# A nanobody against a DUF86 domain-containing protein from Planctomycetota

Target sequence: MQPETRKFLYDVFQACEGLLEFTEGKNLADYKAELLLRSGVERQLMIIGEALSQAEKIDSNISNTISNIRQIVNLRNVIVHGYSTIENETIWGILQEHVPKLHEQVKILLGK

Starting nanobody, numbered sequentially along the chain: EVQLVESGGGLVQAGGSLRLSCVASGIDIEEEIMAWYRQPPGNERDWVATIIGDHLNYADSVKGRFTVSRDNAKNTLYLQMNSLEPEDTATYYCWDYQDDIWGQGTLVTVSS

The two are predicted to dock like this:
């Protein structure tokens, strides 16, 4: 794995750990009610999408391990460009189903 | 140019089923963040469901009755609507978050 790819994957890993920490003990109602939580989550999702985009450009083989990489990158674009706000329910589902999976996939690639 | 074309709407009795189609051109729906919305007569558009990758999320009012799927070979998004109620009467739209594109809509009328 190239050093630059490893750096981007480490950024993804750190953002996933942040998301897991931010959402610990929370539910969808909390997410809908807490602007600071939503802002923090969106920031981390943007970091993840950007870092995965950069890592994939350097080493396209990471897609063999990281599922849904294109959709994660596209999610960042939607959050940043703001054509329409993705529903809180959709973001919450991503946090519950996909972030734990991505965290484990990146952990494997980093040899942790 | 991106186009979305909804079809499959019609008149159906309460308890019935319909399947709506959204044929896309100019995009690859497998890679997009897509949604279904509906606009009841005289009301604002309501979110129905979102698909991102293999993640599906539904509004509470339709959970267990509606199912989103796609056929990548036909570049088509589907909404299977079962156990229809008069309150489901609306014009149904598919939506592409990344390109800010709506379809023309297809009318579903559920009679009691």
């Amino acid at each position: 794995m190239q050093p630059e790819t490893r750096k981007f994957l480490y950024d993804v890993f750190q953002a996933c750990e942040g998301l897991l920490e931010f959402t610990e003990g929370k539910n969808l109602a909390d997410y809908k009610a807490e602007l600071l939580l939503r802002s923090g989550v969106e920031r981390q999702l943007m970091i993840i999408g950007e870092a995965l985009s950069q890592a994939e450009k350097i080493d396209s083989n990471i897609s063999n391990t990281i599922s849904n990489i294109r959709q994660i990158v596209n999610l960042r674009n939607v959050i940043v460009h703001g054509y329409s706000t993705i529903e809180n329910e959709t973001i919450w589902g991503i946090l519950q189903e996909h972030v734990p999976k991505l965290h484990e996939q990146v952990k494997i690639l980093l040899g942790k | 140019e991106v186009q979305l074309v909804e079809s499959g709407g019609g008149l159906v009795q309460a308890g019935g089923s319909l399947r709506l189609s959204c044929v896309a051109s100019g995009i690859d729906i497998e890679e997009e963040i897509m949604a279904w919305y509906r606009q009841p007569p005289g009301n604002e558009r309501d979110w129905v469901a979102t698909i991102i990758g293999d993640h599906l999320n539904y509004a509470d009012s339709v959970k267990g009755r509606f199912t989103v799927s796609r056929d990548n070979a036909k570049n088509t998004l589907y909404l299977q609507m079962n156990s229809l109620e008069p309150e489901d009467t609306a014009t149904y739209y598919c939506w592409d978050y990344q390109d800010d594109i709506w379809g023309q809509g297809t009318l579903v009328t559920v009679s009691s």

All structures and binding effects described here were computed, and none has been tested by experiment.

## H55F

Replacing the nanobody's His55, in CDR2, with phenylalanine brought the variant out ahead in the prediction. The histidine had rested against the target's helical Gly93, Glu97 and His98, hydrogen bonding to Glu97. Phenylalanine gave up that bond and the His98 contact but reached Ile94. Elsewhere, the nanobody's Glu31 lost its salt bridge to target Arg70.

Glycine leaves a flat patch on a helix, and covering it and the adjacent isoleucine with a nonpolar ring probably outweighed these losses. The variant became the working design.

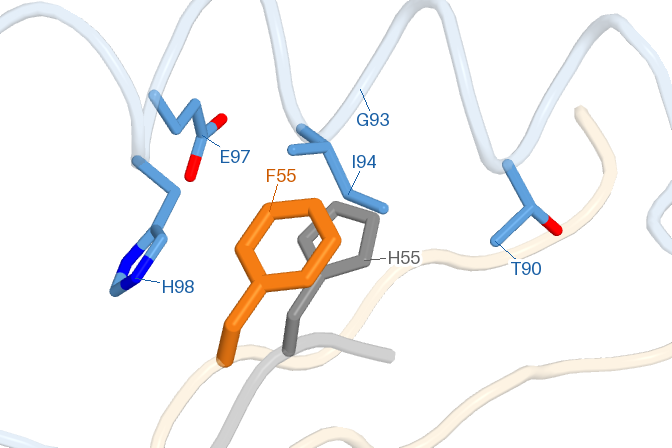
H55F beside target Thr90, Gly93, Ile94, Glu97 and His98, with the old side chain in gray, the new one in orange and target residues in blue. Only one of the repeated predictions is pictured each time, with dashes for its possible hydrogen bonds; only those that persist from model to model count as bonds in the text.

## D100E

Lengthening Asp100 in CDR3 to glutamate left the prediction about level. Aspartate had no persistent partner in the working design, whereas glutamate reached Tyr83 in a target loop. The added contact brought no evident benefit, and the mutation was set aside.

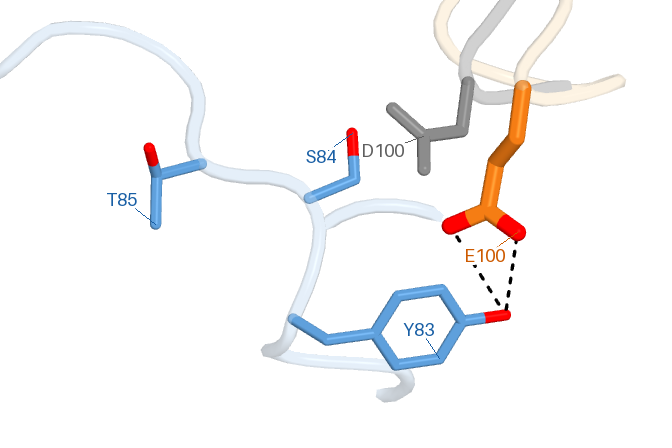
D100E near target Tyr83, Ser84 and Thr85.

## I33R

With arginine at CDR1 position 33, the variant came out far behind and could not be placed reliably on the target. Ile33 had nestled against the target's Leu75 and Val78. A long, charged side chain is presumably hard to accommodate on that hydrophobic helix face, so isoleucine stayed.

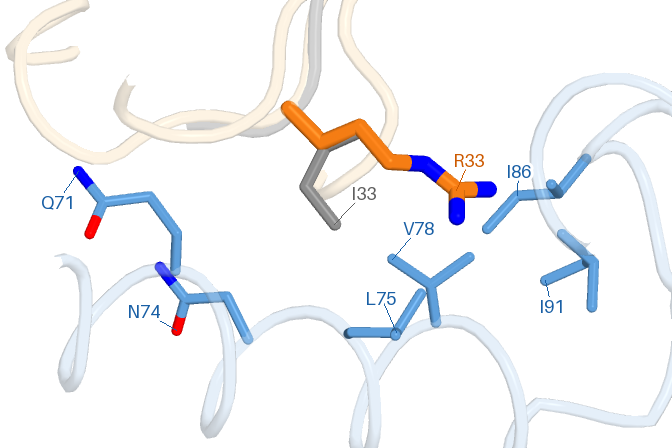
I33R overlaid on the earlier design's pose, with target Gln71, Asn74, Leu75, Val78, Ile86 and Ile91.

## E31D/D99S

Shortening Glu31 in CDR1 while changing Asp99 in CDR3 to serine produced a near tie. Asp31 preserved the contact with target Arg70 and the backbone hydrogen bond to Asn74, and it restored the Arg70 salt bridge. Position 99 had no lasting target contact in either form. The regained charge pair did not lift this variant, and neither mutation was kept.

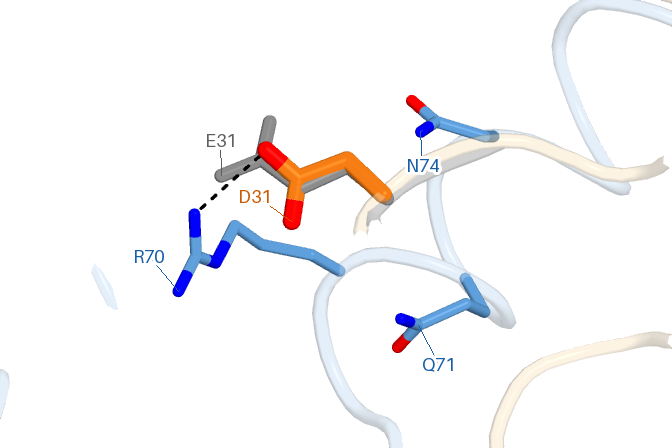
E31D beside target Arg70, Gln71 and Asn74.

## T50Y

Tyrosine in place of Thr50 in CDR2 fell far behind in the prediction, with no dependable binding pose. The threonine had sat against target Thr90 and hydrogen bonded to it. Tyrosine also has a hydroxyl, but at the far end of a bulky ring that probably could not fit this close approach. Threonine was retained.

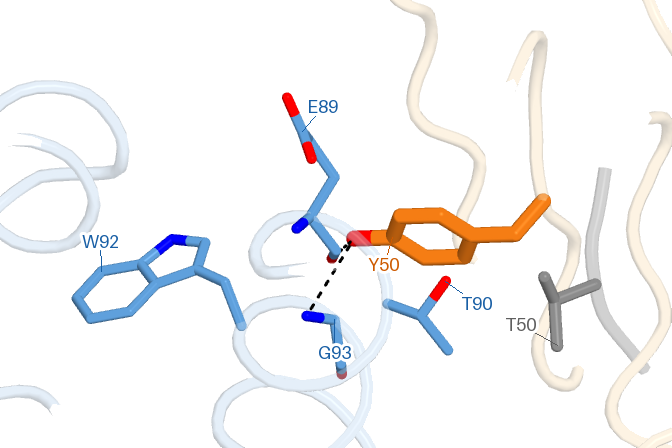
T50Y with target Glu89, Thr90, Trp92 and Gly93.

## D54R/Y97D

Arginine at CDR2 position 54, together with aspartate at CDR3 position 97, came out far behind and left the complex uncertain. Asp54 had hydrogen bonded to target Asn68, while Tyr97 had covered Val78 and Ile86. Either the charge reversal or the loss of the ring could have been responsible, and the pair was discarded.

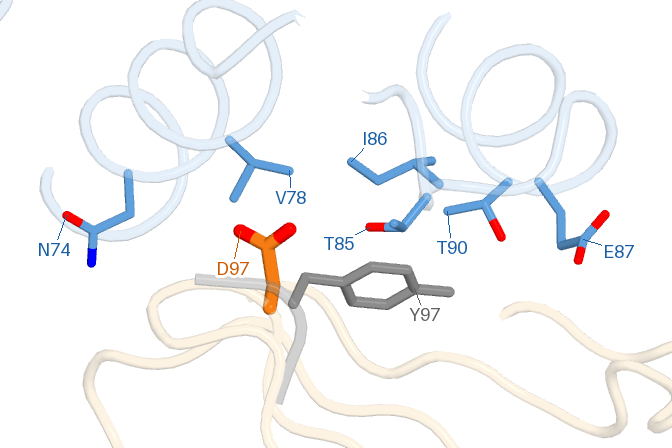
Y97D superimposed on the earlier design's pose, with target Asn74, Val78, Thr85, Ile86, Glu87 and Thr90.

## F55Y/N57D

The CDR2 pair of Tyr55 and Asp57 also finished far behind, without a trustworthy pose. In the working design, Phe55 lay across the target's Gly93, Ile94 and Glu97, and Asn57 hydrogen bonded to the backbone of Glu89. Aspartate lacks asparagine's hydrogen-donating amide and would bring a negative charge near that glutamate. This was a plausible cause, although the pair alone could not establish it. Neither mutation was adopted.

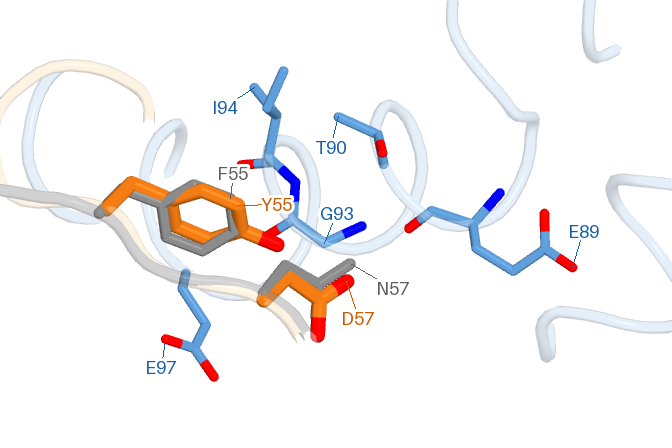
F55Y/N57D placed on the earlier design's pose, with target Glu89, Thr90, Gly93, Ile94 and Glu97.

## F55Y

On its own, tyrosine at position 55 drew roughly level with the working design. It kept phenylalanine's contacts with target Gly93, Ile94 and Glu97 and added His98. The extra hydroxyl was therefore tolerated, which pointed to Asp57, alone or in combination, as the trouble in the preceding variant. Phenylalanine remained.

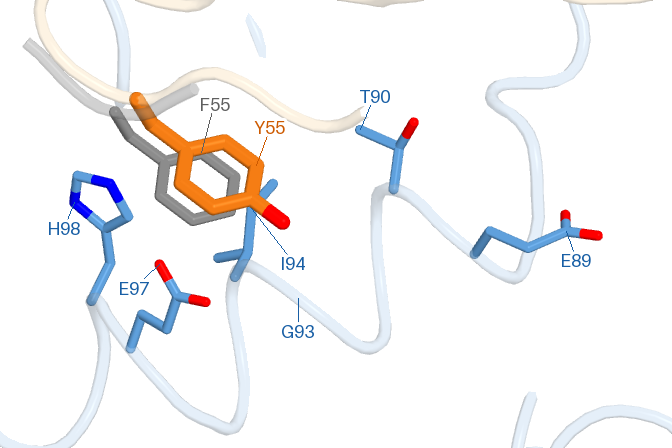
F55Y against target Glu89, Thr90, Gly93, Ile94, Glu97 and His98.

## T50G

Reducing Thr50 to glycine put the variant far behind, and modeling gave no reliable placement. Glycine has no side chain to touch or hydrogen bond to target Thr90, and it may also have loosened the nanobody's strand. Together with T50Y, this suggested that the site needed filling, but only within narrow limits. The mutation was dropped.

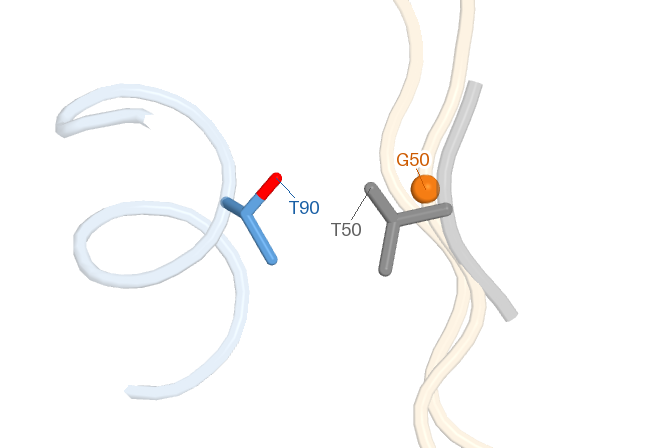
T50G opposite target Thr90.

## Y97D

Aspartate at position 97, now without a second mutation, came out far behind, again with no convincing pose. Exchanging an aromatic ring for a short carboxylate probably uncovered the target's Val78 and Ile86 and put like charges together near its Glu87. This mutation was enough to account for the D54R/Y97D result, leaving the effect of Arg54 unknown. Tyr97 stayed.

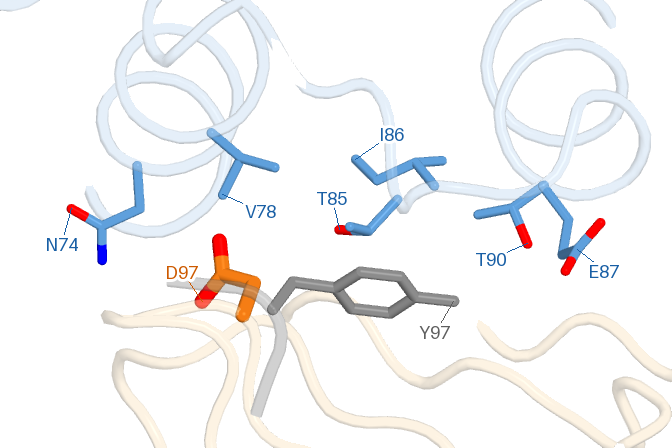
Y97D overlaid on the earlier design's pose, among target Asn74, Val78, Thr85, Ile86, Glu87 and Thr90.

## G53N

The prediction placed asparagine at CDR2 position 53 far behind glycine and yielded no secure pose. Gly53 had only grazed the target's Asn68 and Gln71, so its contacts explained little. There may have been no room for a side chain, or the loop may have needed a backbone conformation easiest for glycine, which was kept.

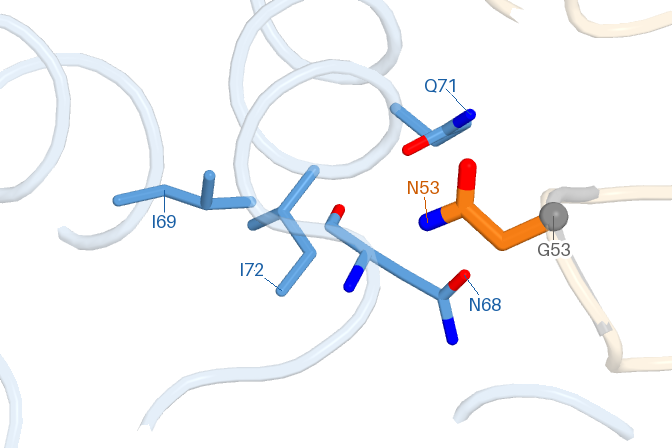
G53N superimposed on the earlier design's pose, near target Asn68, Ile69, Gln71 and Ile72.

## D54T

Threonine at the neighboring position 54 came out about even. The hydrogen bond from Asp54 to target Asn68 disappeared, and threonine merely brushed Asn68 and His98. That bond thus seemed dispensable, but with nothing gained the working design was unchanged.

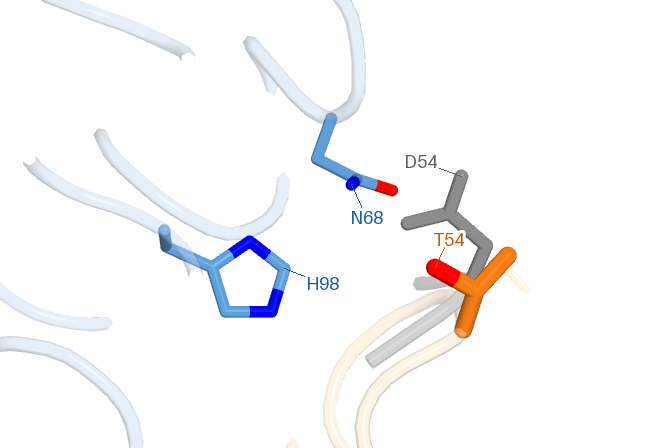
D54T near target Asn68 and His98.

## E31D/T50S

Combining Asp31 with Ser50 left the variant neither ahead nor behind. Asp31 matched glutamate's contacts with target Arg70 and Asn74, this time without a salt bridge. Serine preserved both the close contact and the hydrogen bond with Thr90. Elsewhere, the nanobody's Tyr97 gained contact with target Glu87, while its Ile52 lost touch with Gln71.

Given the tyrosine and glycine results, a small hydroxyl side chain appeared to be what position 50 required. The pair was not carried forward.

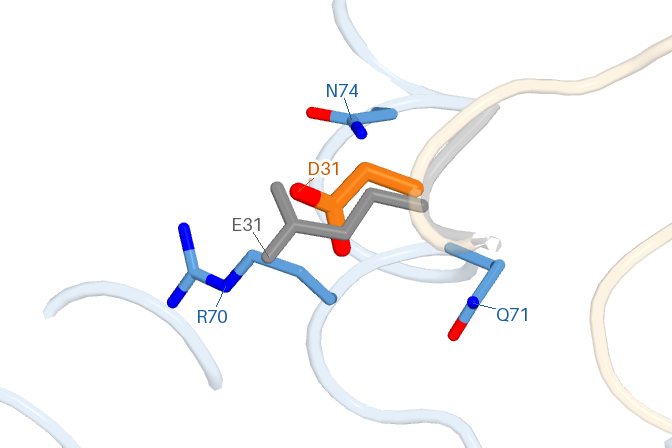
E31D, from the E31D/T50S variant, with target Arg70, Gln71 and Asn74.

## T50N/D54L

Asparagine at position 50 with leucine at 54 landed far behind, and its pose was unresolved. The mutations replaced the side chains that had hydrogen bonded to target Thr90 and Asn68, respectively. Since position 54 had tolerated threonine and position 50 had proved sensitive, the larger amide at 50 was the likelier cause, though leucine could not be excluded. Both were rejected.

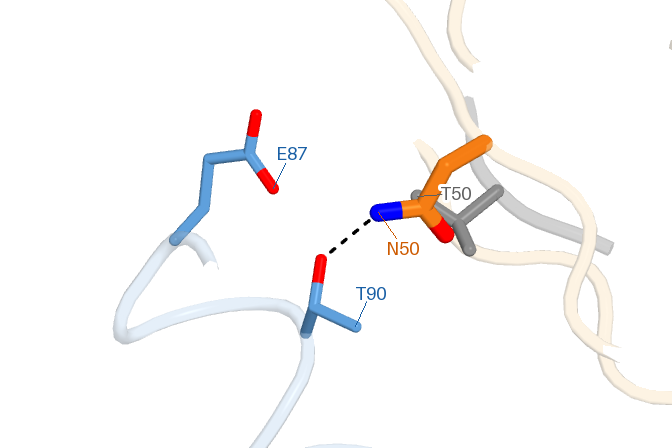
T50N beside target Glu87 and Thr90.

## N57S

Serine at CDR2 position 57 came out ahead in the prediction. Where asparagine had hydrogen bonded to the backbone of target Glu89, serine bonded to Thr90 and settled against it. A short, neutral hydroxyl side chain probably fitted this part of the helix more closely, without the charge that Asp57 had brought. N57S joined H55F in the working design.

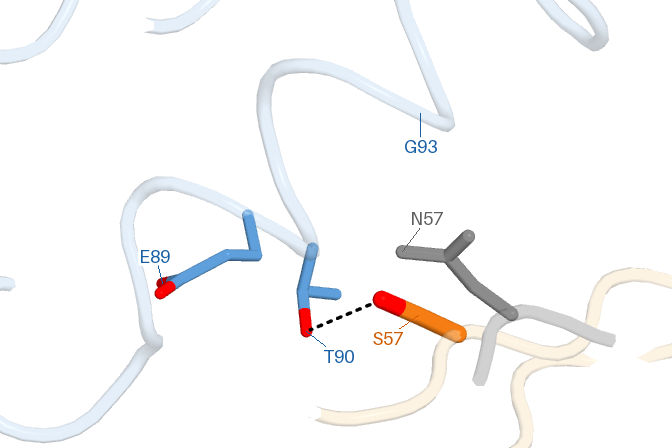
N57S with target Glu89, Thr90 and Gly93.

## F55Y/Y97F

Adding a hydroxyl to the ring at position 55 and removing one at 97 put the variant behind. Phe55 had by now spanned the target's Thr90, Gly93, Ile94, Glu97 and His98, but Tyr55 touched only Gly93 and Glu97. Phe97 kept Val78 and Ile86 and added Leu75, yet could not make tyrosine's hydrogen bond to Glu87. The nanobody's Thr50 gained a hydrogen bond to target Thr90, while Ser57 lost its snug contact there.

F55Y had been neutral earlier, which cast suspicion on the missing Tyr97 hydroxyl. That comparison predated Ser57, however, so the reduced coverage at 55 may also have mattered. Neither mutation was kept.

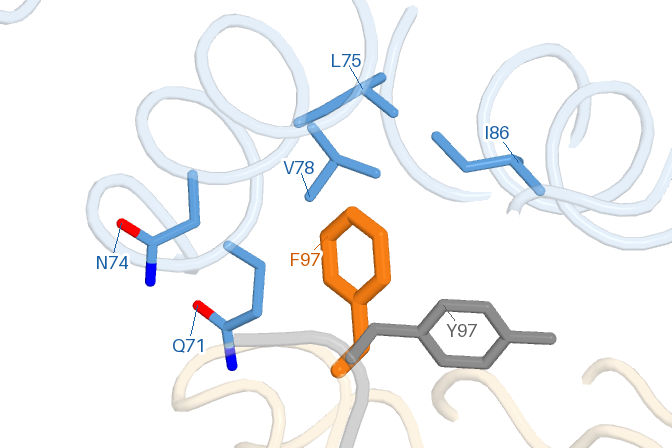
Y97F with target Gln71, Asn74, Leu75, Val78 and Ile86, the old nanobody laid onto the new pose.

## E31D/D100E

Aspartate at 31 and glutamate at 100 together came out ahead. Asp31 kept the backbone hydrogen bond to target Asn74 and formed an Arg70 salt bridge that Glu31 lacked. Glu100, unlike the unengaged Asp100, lay against target Tyr83 and hydrogen bonded to its backbone.

Earlier variants carrying one or the other had only drawn level. The gain may have required both mutations, or the presence of Ser57, and could not be assigned to either. Both entered the working design.

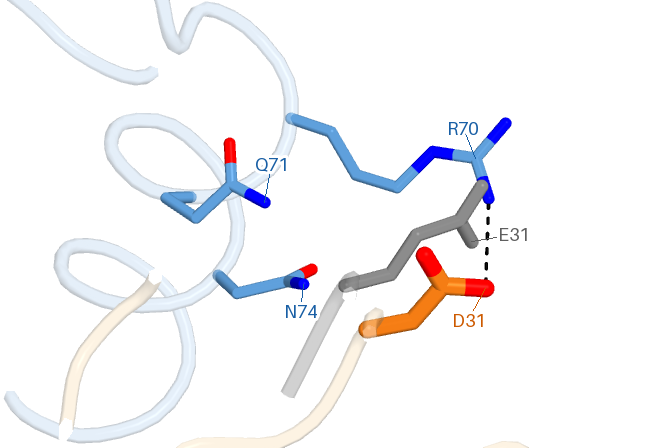
E31D, from the E31D/D100E variant, facing target Arg70, Gln71 and Asn74.

## The resulting design

The best design was E31D/H55F/N57S/D100E. It came out far ahead of the starting nanobody in the prediction, with a modeled interface of moderate confidence.

Final sequence: EVQLVESGGGLVQAGGSLRLSCVASGIDIEDEIMAWYRQPPGNERDWVATIIGDFLSYADSVKGRFTVSRDNAKNTLYLQMNSLEPEDTATYYCWDYQDEIWGQGTLVTVSS

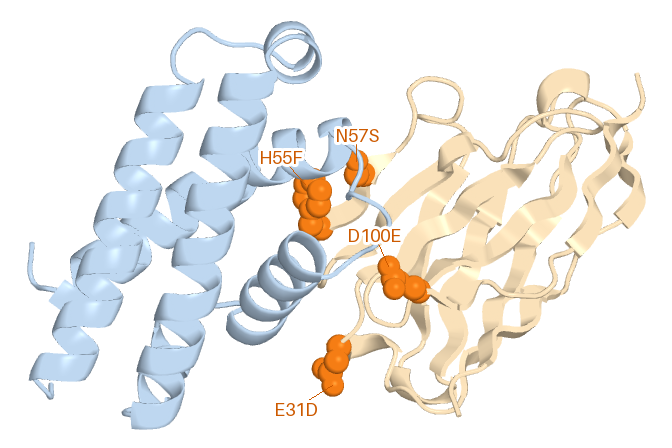
The whole final complex, with the target in pale blue, the nanobody in pale orange and side chains that differ from the start as orange spheres.

## What this target wants from a binder

The predictions favored nonpolar cover for the target's hydrophobic patches: isoleucine at nanobody position 33 against Leu75 and Ile86, tyrosine at 97 over Val78 and Ile86, and phenylalanine at 55 across Gly93 and Ile94. Around target Thr90, they favored small hydroxyl side chains, with threonine or perhaps serine at 50 and serine at 57.

Target Glu87 accepted hydrogen bonds from the nanobody's Tyr37, Trp47, Thr50 and Tyr97 in the final model, which argued for keeping donors there. Tyr37 and Trp47 were never varied, nor were Ile52, against target Gln71, and Gln98, against Asn74 and Val78. The predictions also favored the acidic pair of Asp31, facing target Arg70, and Glu100, reaching Tyr83.

The clearest things to avoid, by these predictions, were arginine at 33, aspartate at 97, a bulky or absent side chain at 50, asparagine in place of Gly53 and, less certainly, a negative charge at 57.